Changing a nanobody against a bacterial DUF2442 domain-containing protein

The target is a bacterial DUF2442 domain-containing protein: MLNVSVKAAIHIKSHILEIEFSDGHKQIVDFAPFIFSDGHPDYEKYKSESGFLTFEIVDGNINWDDYTMIFPVEDLYKNHIR

The starting nanobody, numbered sequentially along its chain: QVQLVESGGGLVQAGGSLRLSCAASESISSLYAMGWFRQAPGPEREFVATIFIESGTTYYRNSVKGRFTISRDNAKNTVYLQMNNMKPEDTAVYYCAAQRLGDDGGFSGTYYWGQGTQVTVSS

Predicted complex (target, then binder):
Amino acid sequence: MLNVSVKAAIHIKSHILEIEFSDGHKQIVDFAPFIFSDGHPDYEKYKSESGFLTFEIVDGNINWDDYTMIFPVEDLYKNHIR
Amino acid sequence: QVQLVESGGGLVQAGGSLRLSCAASESISSLYAMGWFRQAPGPEREFVATIFIESGTTYYRNSVKGRFTISRDNAKNTVYLQMNNMKPEDTAVYYCAAQRLGDDGGFSGTYYWGQGTQVTVSS
């Protein structure tokens, strides 16, 4: 595991965030493919921008609704959730 | 098509323990994530726990942290949910879920769901 954490996340547009990590690295991640993936009804509320933007930075990661949607920091850092 | 078969549900007294199993019909090493969701009468289905297969990273809903543990056995293509210190509010149908990413290298992934197993915690 990389020894970094998420420091901040800034909404760019739609379901795209610019994520800043504790080492100063920045990554642009598009979450739409996972949110609009077939077969996951628990992500329905995140299809709207307002639902998507309810995330919080908790314990060095981006956390939606008590871990309902969450990704390993390494995947965000490398942009491997596409 | 990945098939998921849950087992280990049943009746348990409050404070007791139960272990759920979810066997996959294919190698779990090809999956991105596996996890557990639960559905009680009335409330919406809620997340319980997930494990990301490659990294082994785990996450839990706050109400089960410290009581539930998700783990995997790659050789048996099985994911487990060990549930300790169970409470009546843990009563639900528990569903195993898995996510595969698409073969095209993109996000065209698919979610697979088991049939569910009933867990009942009596006071």

All structures and effects on binding here are computed, so they are plausible guesses rather than measurements.

Step 1. With the starting nanobody as the reference, is binding gained or reduced with T57R/G105I/T110L?

Prediction: Reduced. In the reference, binder T57, G105 and T110 only graze target P72, R82 and D38, respectively. All three replacements are larger and may crowd the edge of the interface, but the variant cannot be placed reliably, so the cause is uncertain. The reference stays.

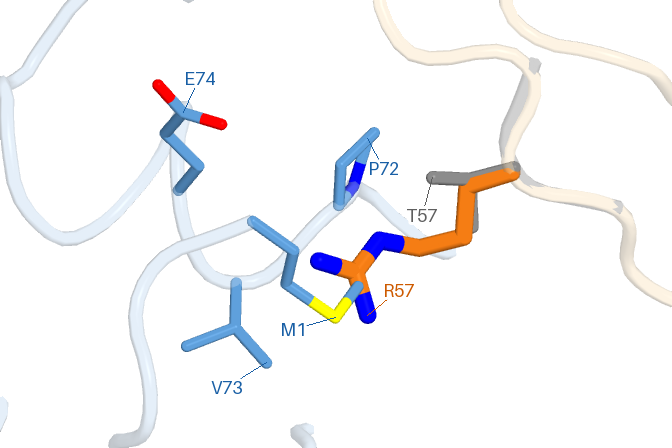
T57R overlaid on the reference pose near target P72, V73 and E74, with the old side chain gray, the new one orange and target residues blue. Dashes in these pictures mark polar contacts in a single prediction; only those that persist from model to model count as bonds in the text.

Step 2. Would you keep the F107Y/S108H/Y111W variant or drop it?

Prediction: Keep it; modelled binding improves, and this becomes the reference. All three changes lie in CDR3. Binder Y111 rests against target G39 and H40, whereas W111 also reaches target F34 and Y43 and forms a hydrogen bond with D38, backbone to backbone. Binder Y107 retains target P33 but loses F34, I81 and R82, including a backbone bond to R82, while H108 brushes target P33 and S37. Elsewhere, binder Y59 gains a hydrogen bond to the backbone of target F71. The broad indole looks useful, although this step cannot divide the credit.

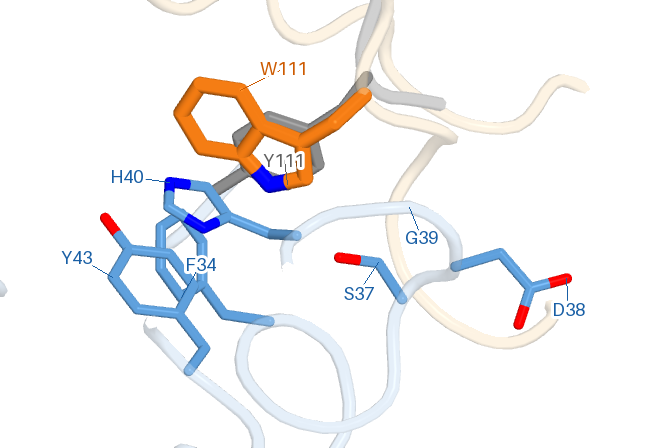
Y111W among target F34, D38, G39, H40 and Y43.

Step 3. Say whether G102D/Y107M hurts or helps binding to the target.

Prediction: Helps, and both changes are carried forward. Binder position 102 has no lasting target contact as either glycine or aspartate, and M107 lies against target P33 just as Y107 does. Flexible methionine might fit the proline better, or aspartate might steady CDR3, but the contacts do not explain the gain.

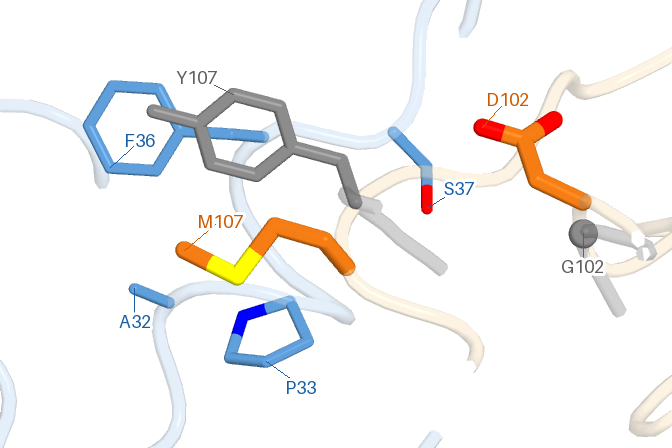
Y107M and G102D, with target A32, P33, F36 and S37.

Step 4. What is your best estimate: does F52I strengthen, weaken or preserve binding?

Prediction: Weakens it greatly, by this estimate. In the reference, F52 of CDR2 sits against target F71 and P72; with isoleucine, no dependable complex emerges. Aromatic faces pair well with proline rings, and a shorter, branched side chain probably cannot supply that surface despite being hydrophobic. F52 stays.

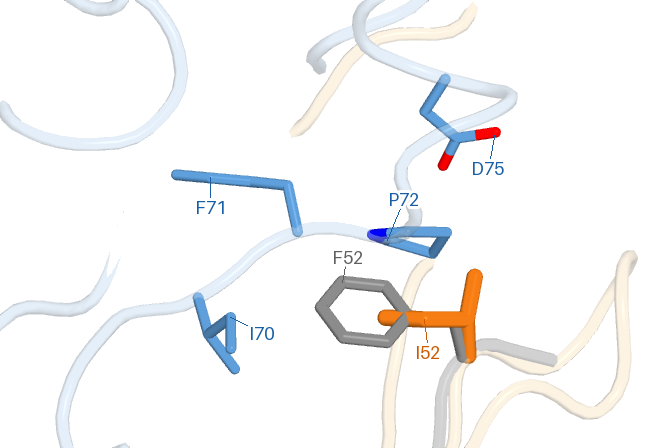
F52I overlaid on the reference pose beside target I70, F71, P72 and D75.

Step 5. Following S55T/Y59F/T110Q, how does the binder compare with the reference?

Prediction: It is expected to bind far worse, and is set aside. Binder Y59 in CDR2 lies against target Y67, I70, F71 and P72 and hydrogen-bonds to N61 and the F71 backbone. Binder S55 and T110 merely skim target P72 and D38. Removing the tyrosine hydroxyl is a natural suspect, but with three changes and no trustworthy placement, that remains an inference.

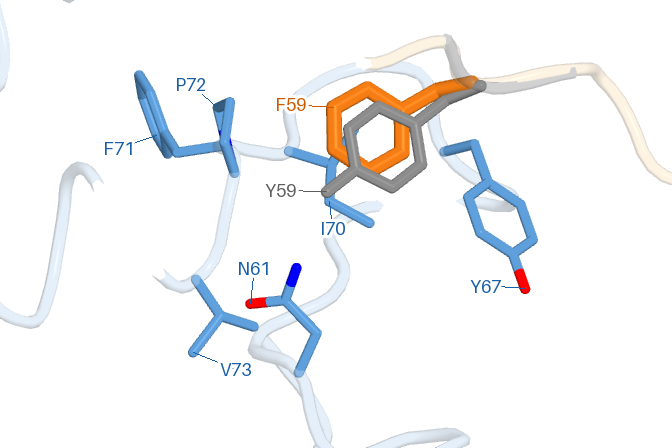
Y59F on the reference pose, with target N61, Y67, I70, F71 and P72.

Step 6. Does F52D/L101M favour binding or disfavour it?

Prediction: Strongly disfavours it, and the reference stands. Binder F52 covers target F71 and P72, and L101 leans on target R82; the new contacts are unresolved. Aspartate would bring a charge to a nonpolar patch, where shedding water is costly. Together with F52I, this suggests that the ring matters, though L101M may contribute.

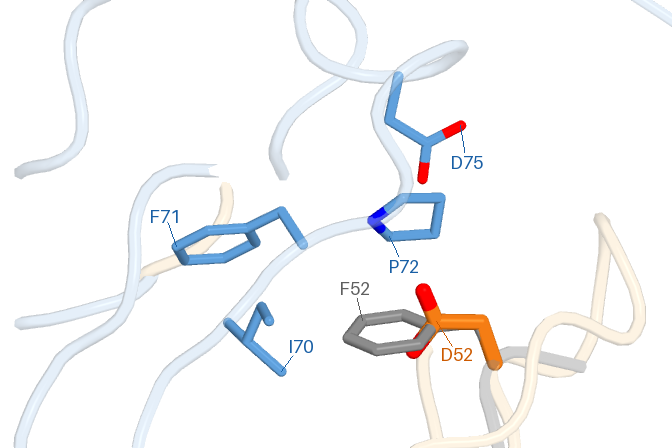
F52D on the reference pose, facing target I70, F71, P72 and D75.

Step 7. Is binding gained or reduced with Y32E/G106L/W111Y?

Prediction: Sharply reduced, with no settled arrangement, so none is kept. Binder Y32 in CDR1 contacts target F34 and R82 and hydrogen-bonds to D75, which a glutamate could repel. Binder position 111 returns to the smaller ring that reaches less of the target in the starting design. Binder G106 has no stable contact, but its flexibility could matter to the loop.

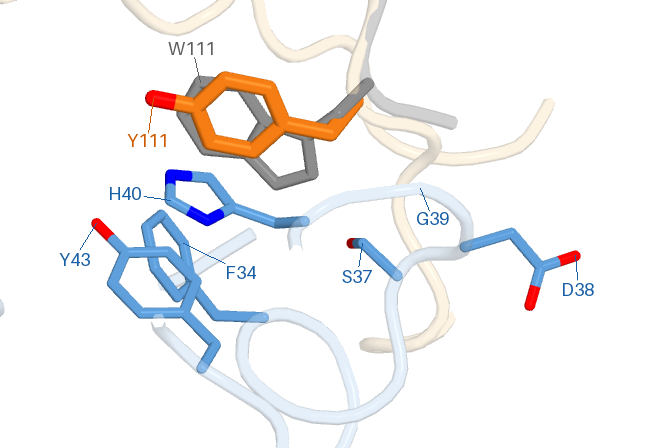
W111Y on the reference pose amid target F34, G39, H40 and Y43.

Step 8. Would you keep the W111V variant or drop it?

Prediction: Drop it; computed binding suffers badly. This change isolates binder W111, which spans target F34, G39, H40 and Y43. Valine is presumably too short to bridge those residues, and the nanobody no longer takes up a convincing position on the target.

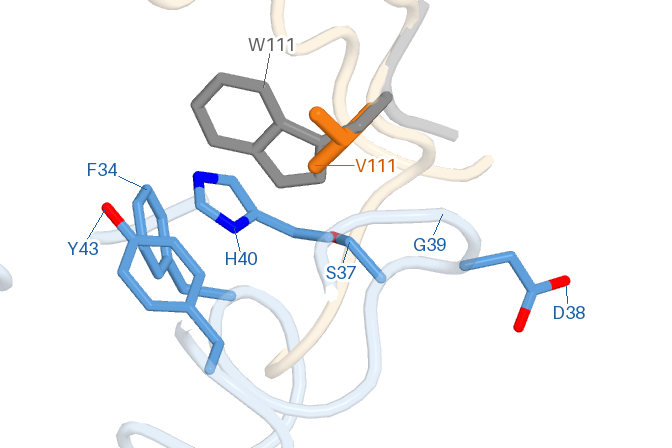
W111V superimposed on the reference pose, with target F34, G39, H40 and Y43.

Step 9. Say whether W111R hurts or helps binding to the target.

Prediction: Hurts, by a wide margin. Arginine has the length that valine lacks and can stack against aromatic rings, yet it yields no reliable complex. The site between target F34, H40 and Y43 seems to prefer a broad, mostly nonpolar ring to a flexible charged chain. Binder W111 is retained.

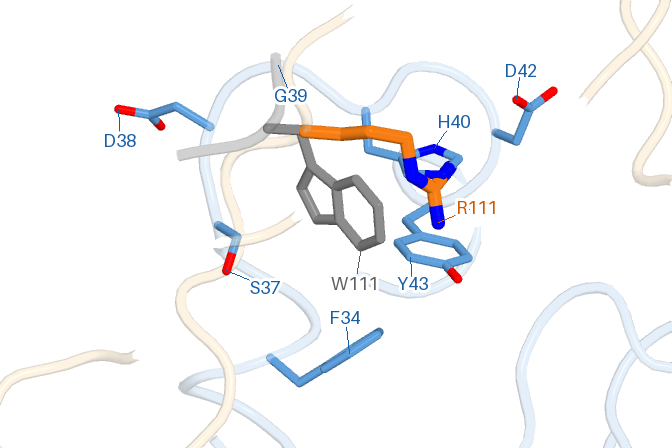
W111R on the reference pose near target F34, D38, H40, D42 and Y43.

Step 10. By your best estimate, does T57K/W111L strengthen, weaken or preserve binding?

Prediction: Weakens it severely, so the reference holds. There, binder T57 rests on target P72, while W111 occupies its site by target F34 and Y43. The variant's contacts cannot be trusted. Leucine's smaller surface would fit the other losses at position 111, but lysine beside the proline may carry its own cost.

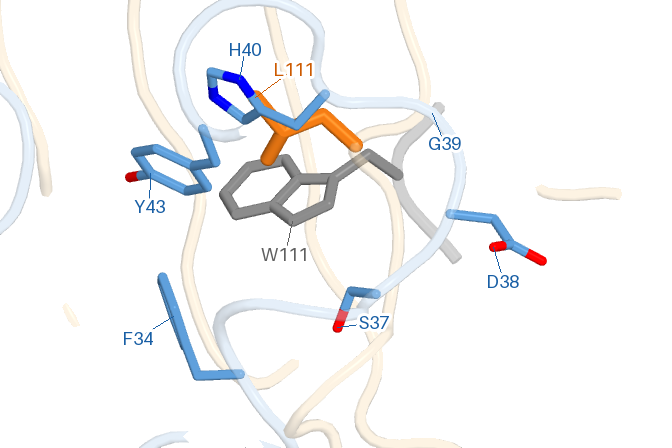
W111L overlaid on the reference pose by target F34, G39, H40 and Y43.

Step 11. Following T57Y/G109H/W111M, how does the binder compare with the reference?

Prediction: It is modelled as binding much worse, without a clear placement, and is discarded. Binder G109 uses its backbone to hydrogen-bond with target S37 and D38, a close approach that histidine could obstruct. The variant also gives up the indole at 111 and enlarges the residue against target P72, so no single cause can be assigned.

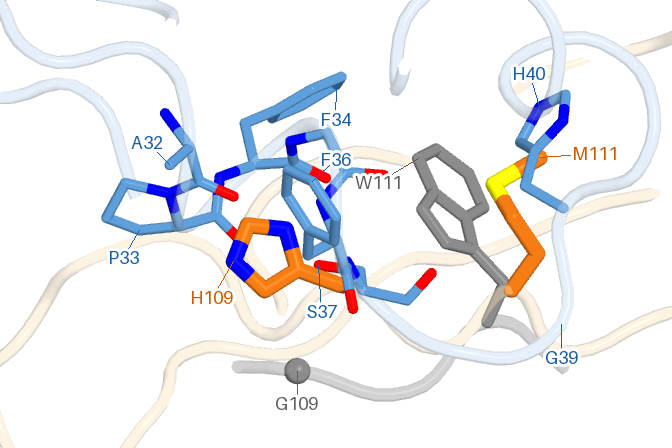
W111M and G109H on the reference pose, with target P33, F34, S37, G39 and H40.

Step 12. Does Y32V/H108F/G109I favour binding or disfavour it?

Prediction: Heavily disfavours it, even with W111 intact, and the reference is unchanged. Valine cannot reproduce the side-chain hydrogen bond from binder Y32 to target D75 and offers less surface to target F34 and R82. Isoleucine at 109 may push CDR3 away from target S37 and D38, while binder H108 has only glancing contacts to lose. These are inferences, since the variant's position is uncertain.

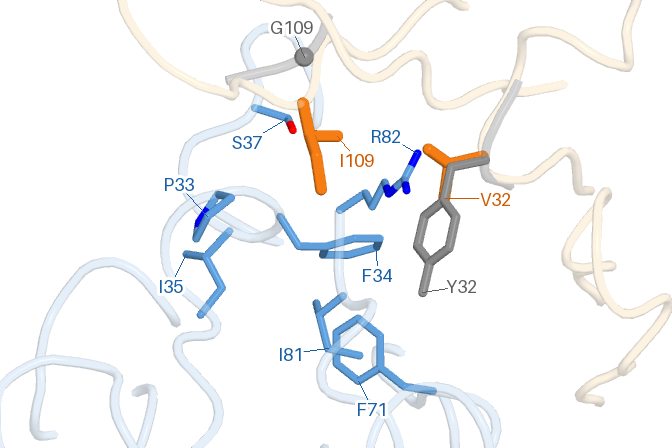
Y32V and G109I on the reference pose, with target P33, F34, S37, I81 and R82.

Step 13. Is binding gained or reduced with Q99Y?

Prediction: Gained, and by a lot, making this the new reference. Binder Q99 in CDR3 touches target F34 and hydrogen-bonds to S37. Tyrosine preserves both interactions and adds packing against S37, while binder Y32 now also presses against target D75. A rigid ring with a polar tip probably fills this partly aromatic, partly polar site more completely than glutamine does.

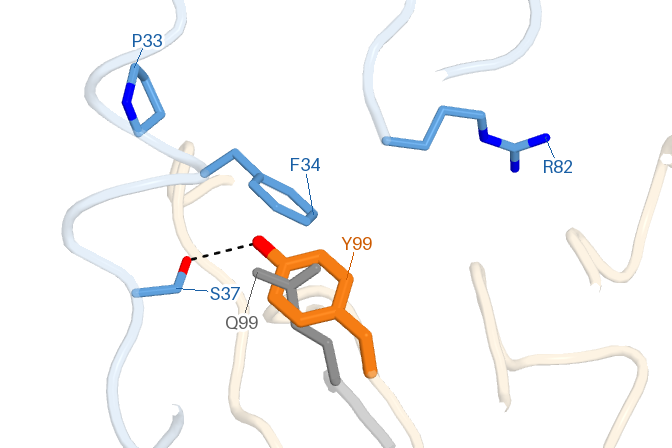
Q99Y beside target P33, F34, S37 and R82.

Step 14. Would you keep the H108N variant or drop it?

Prediction: Either way; expected binding hardly shifts, so the reference retains H108. The histidine now lies against target P33, whereas asparagine only brushes target P33 and S37. Loosening that contact at no evident cost suggests that it contributes little.

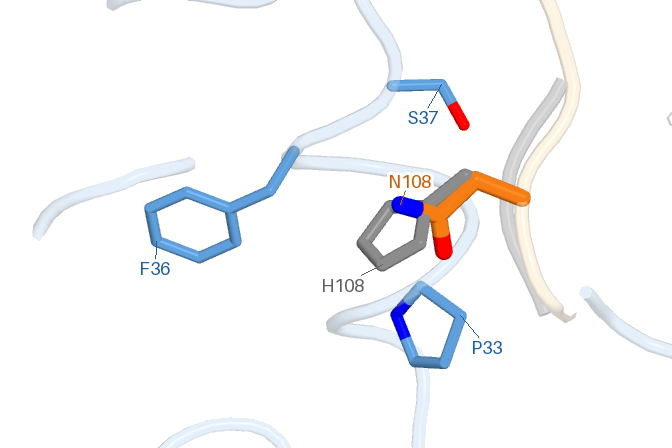
H108N next to target P33, F36 and S37.

Step 15. Say whether G109S hurts or helps binding to the target.

Prediction: Hurts greatly, and glycine stays. The backbone hydrogen bond from binder G109 to target S37 disappears, leaving serine in faint contact with target S37, D38 and R82. Binder T110 gains a hydrogen bond to the backbone of target D38, apparently without making up the loss. Even a small side chain may crowd this spot or alter a backbone shape that glycine adopts easily.

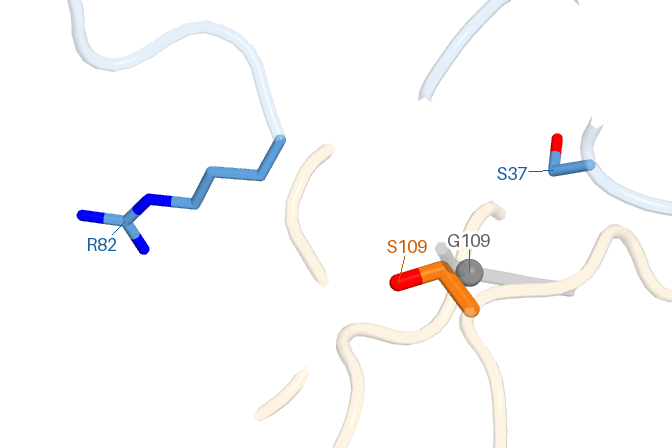
G109S with target S37 and R82.

Step 16. Would you estimate that H108L/G109A/W111L strengthens, weakens or preserves binding?

Prediction: Weakens it drastically, by this estimate, and the variant, which has no well-defined complex, is dropped. It replaces both binder G109, bonded to target S37, and W111, spread across target F34, G39, H40 and Y43. Each position is sensitive when changed alone, so either could account for the loss. The contact of binder H108 with target P33 probably matters less.

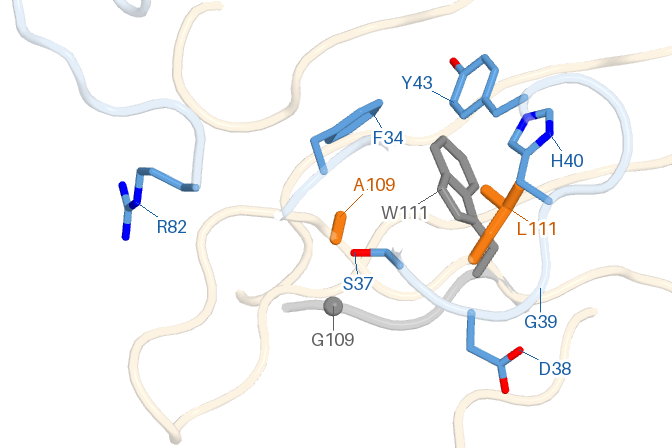
W111L and G109A on the reference pose among target F34, S37, D38, H40 and Y43.

Step 17. Following E54S/Y59W, how does the binder compare with the reference?

Prediction: Its computed binding is far poorer, and neither change is adopted. Binder E54 in CDR2 forms a salt bridge with target R82, which neutral serine cannot maintain. Binder Y59 hydrogen-bonds to target N61 and nestles against Y67 and I70, where tryptophan may fit badly. No credible arrangement emerges, and this step does not separate the two effects.

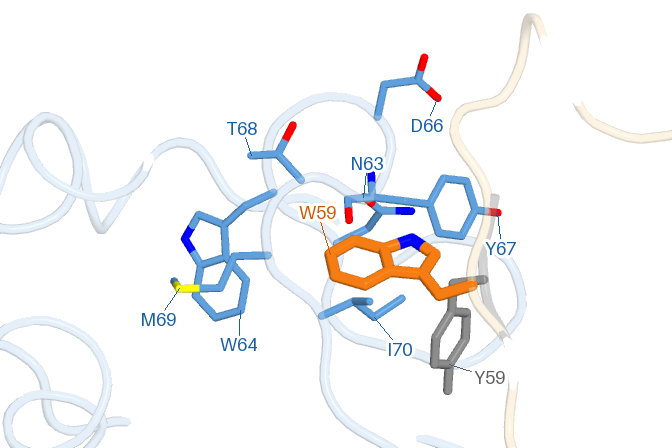
Y59W on the reference pose near target D66, Y67, T68 and I70.

Step 18. Does S55F/Y59V/W111K favour binding or disfavour it?

Prediction: Disfavours it greatly, so the reference remains. Two aromatic residues go at once: binder Y59 from beside target N61, Y67 and I70, and W111 from between target F34 and Y43. Position 55, which only grazes target P72, gains a bulky ring. The lost aromatic contacts are the likelier cause, though the new geometry is undetermined.

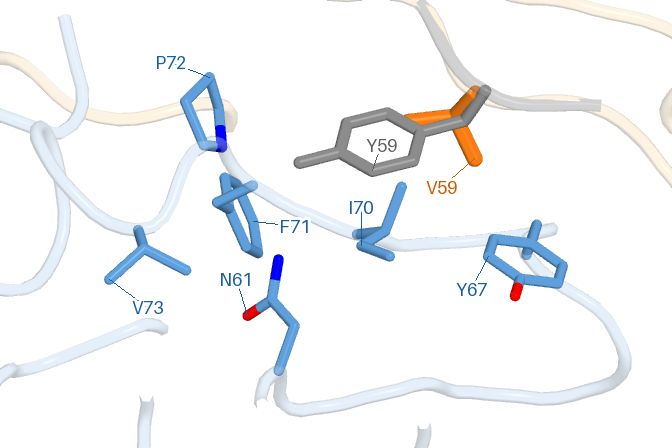
Y59V overlaid on the reference pose, with target N61, Y67, I70 and P72.

Step 19. Is binding gained or reduced with Y59W alone?

Prediction: Greatly reduced, and Y59 stays. Even with binder E54 present, the nanobody cannot be placed with confidence, so Y59W would suffice to explain the loss in step 17. Indole is wider than the tyrosine ring and carries its hydrogen-bond donor elsewhere. It probably cannot both reach target N61 and sit against Y67 and I70.

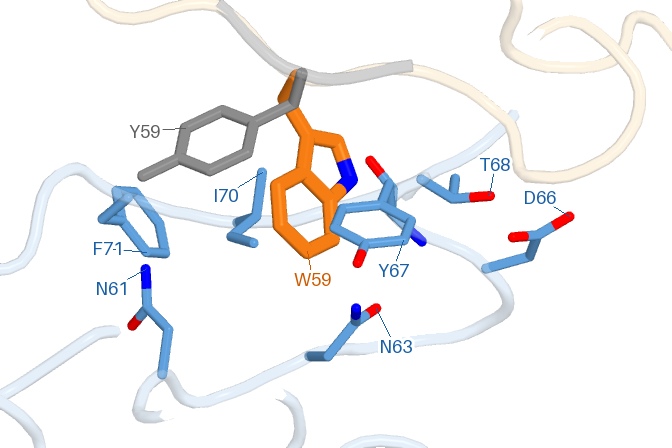
Y59W superimposed on the reference pose beside target N61, Y67, I70 and F71.

The best design overall comes from step 13. It carries Q99Y/G102D/F107M/S108H/Y111W and is predicted to bind far better than the start, with a confidently modelled interface.

Its sequence: QVQLVESGGGLVQAGGSLRLSCAASESISSLYAMGWFRQAPGPEREFVATIFIESGTTYYRNSVKGRFTISRDNAKNTVYLQMNNMKPEDTAVYYCAAYRLDDDGGMHGTWYWGQGTQVTVSS

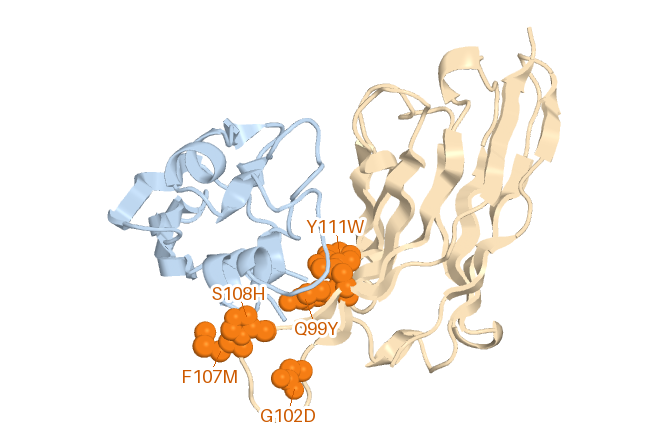
The whole final complex, with the target pale blue, the binder pale orange and side chains that differ from the start as orange spheres.

Against this target, the predictions favour a CDR3 that lays aromatic side chains along the stretch from target F34 to Y43. Tryptophan is preferred at binder position 111, where it spans target F34, G39, H40 and Y43. Tyrosine at 99 combines packing with a hydrogen bond to target S37, and glycine at 109 lets the binder's backbone bond to that same serine. Positions 107 and 108, beside target P33, appear more forgiving.

Outside CDR3, they favour phenylalanine at 52 against target F71 and P72, and tyrosine at 59 against target N61, Y67 and I70. Binder Y32, bonded to target D75, and E54, paired with target R82, also look worth preserving, although neither is changed alone. The framework supplies further contacts that no step tests: binder F37, R45 and W113 meet target G39 through D42, and binder F47, R61, N62 and K65 meet target D66 through T68, with the two arginines forming salt bridges to the aspartates.

The predictions argue against smaller or charged residues at binder position 111, adding a side chain at 109, and removing the ring at 52. They also discourage adding bulk for its own sake, since tryptophan suits position 111 but is strongly disfavoured at 59.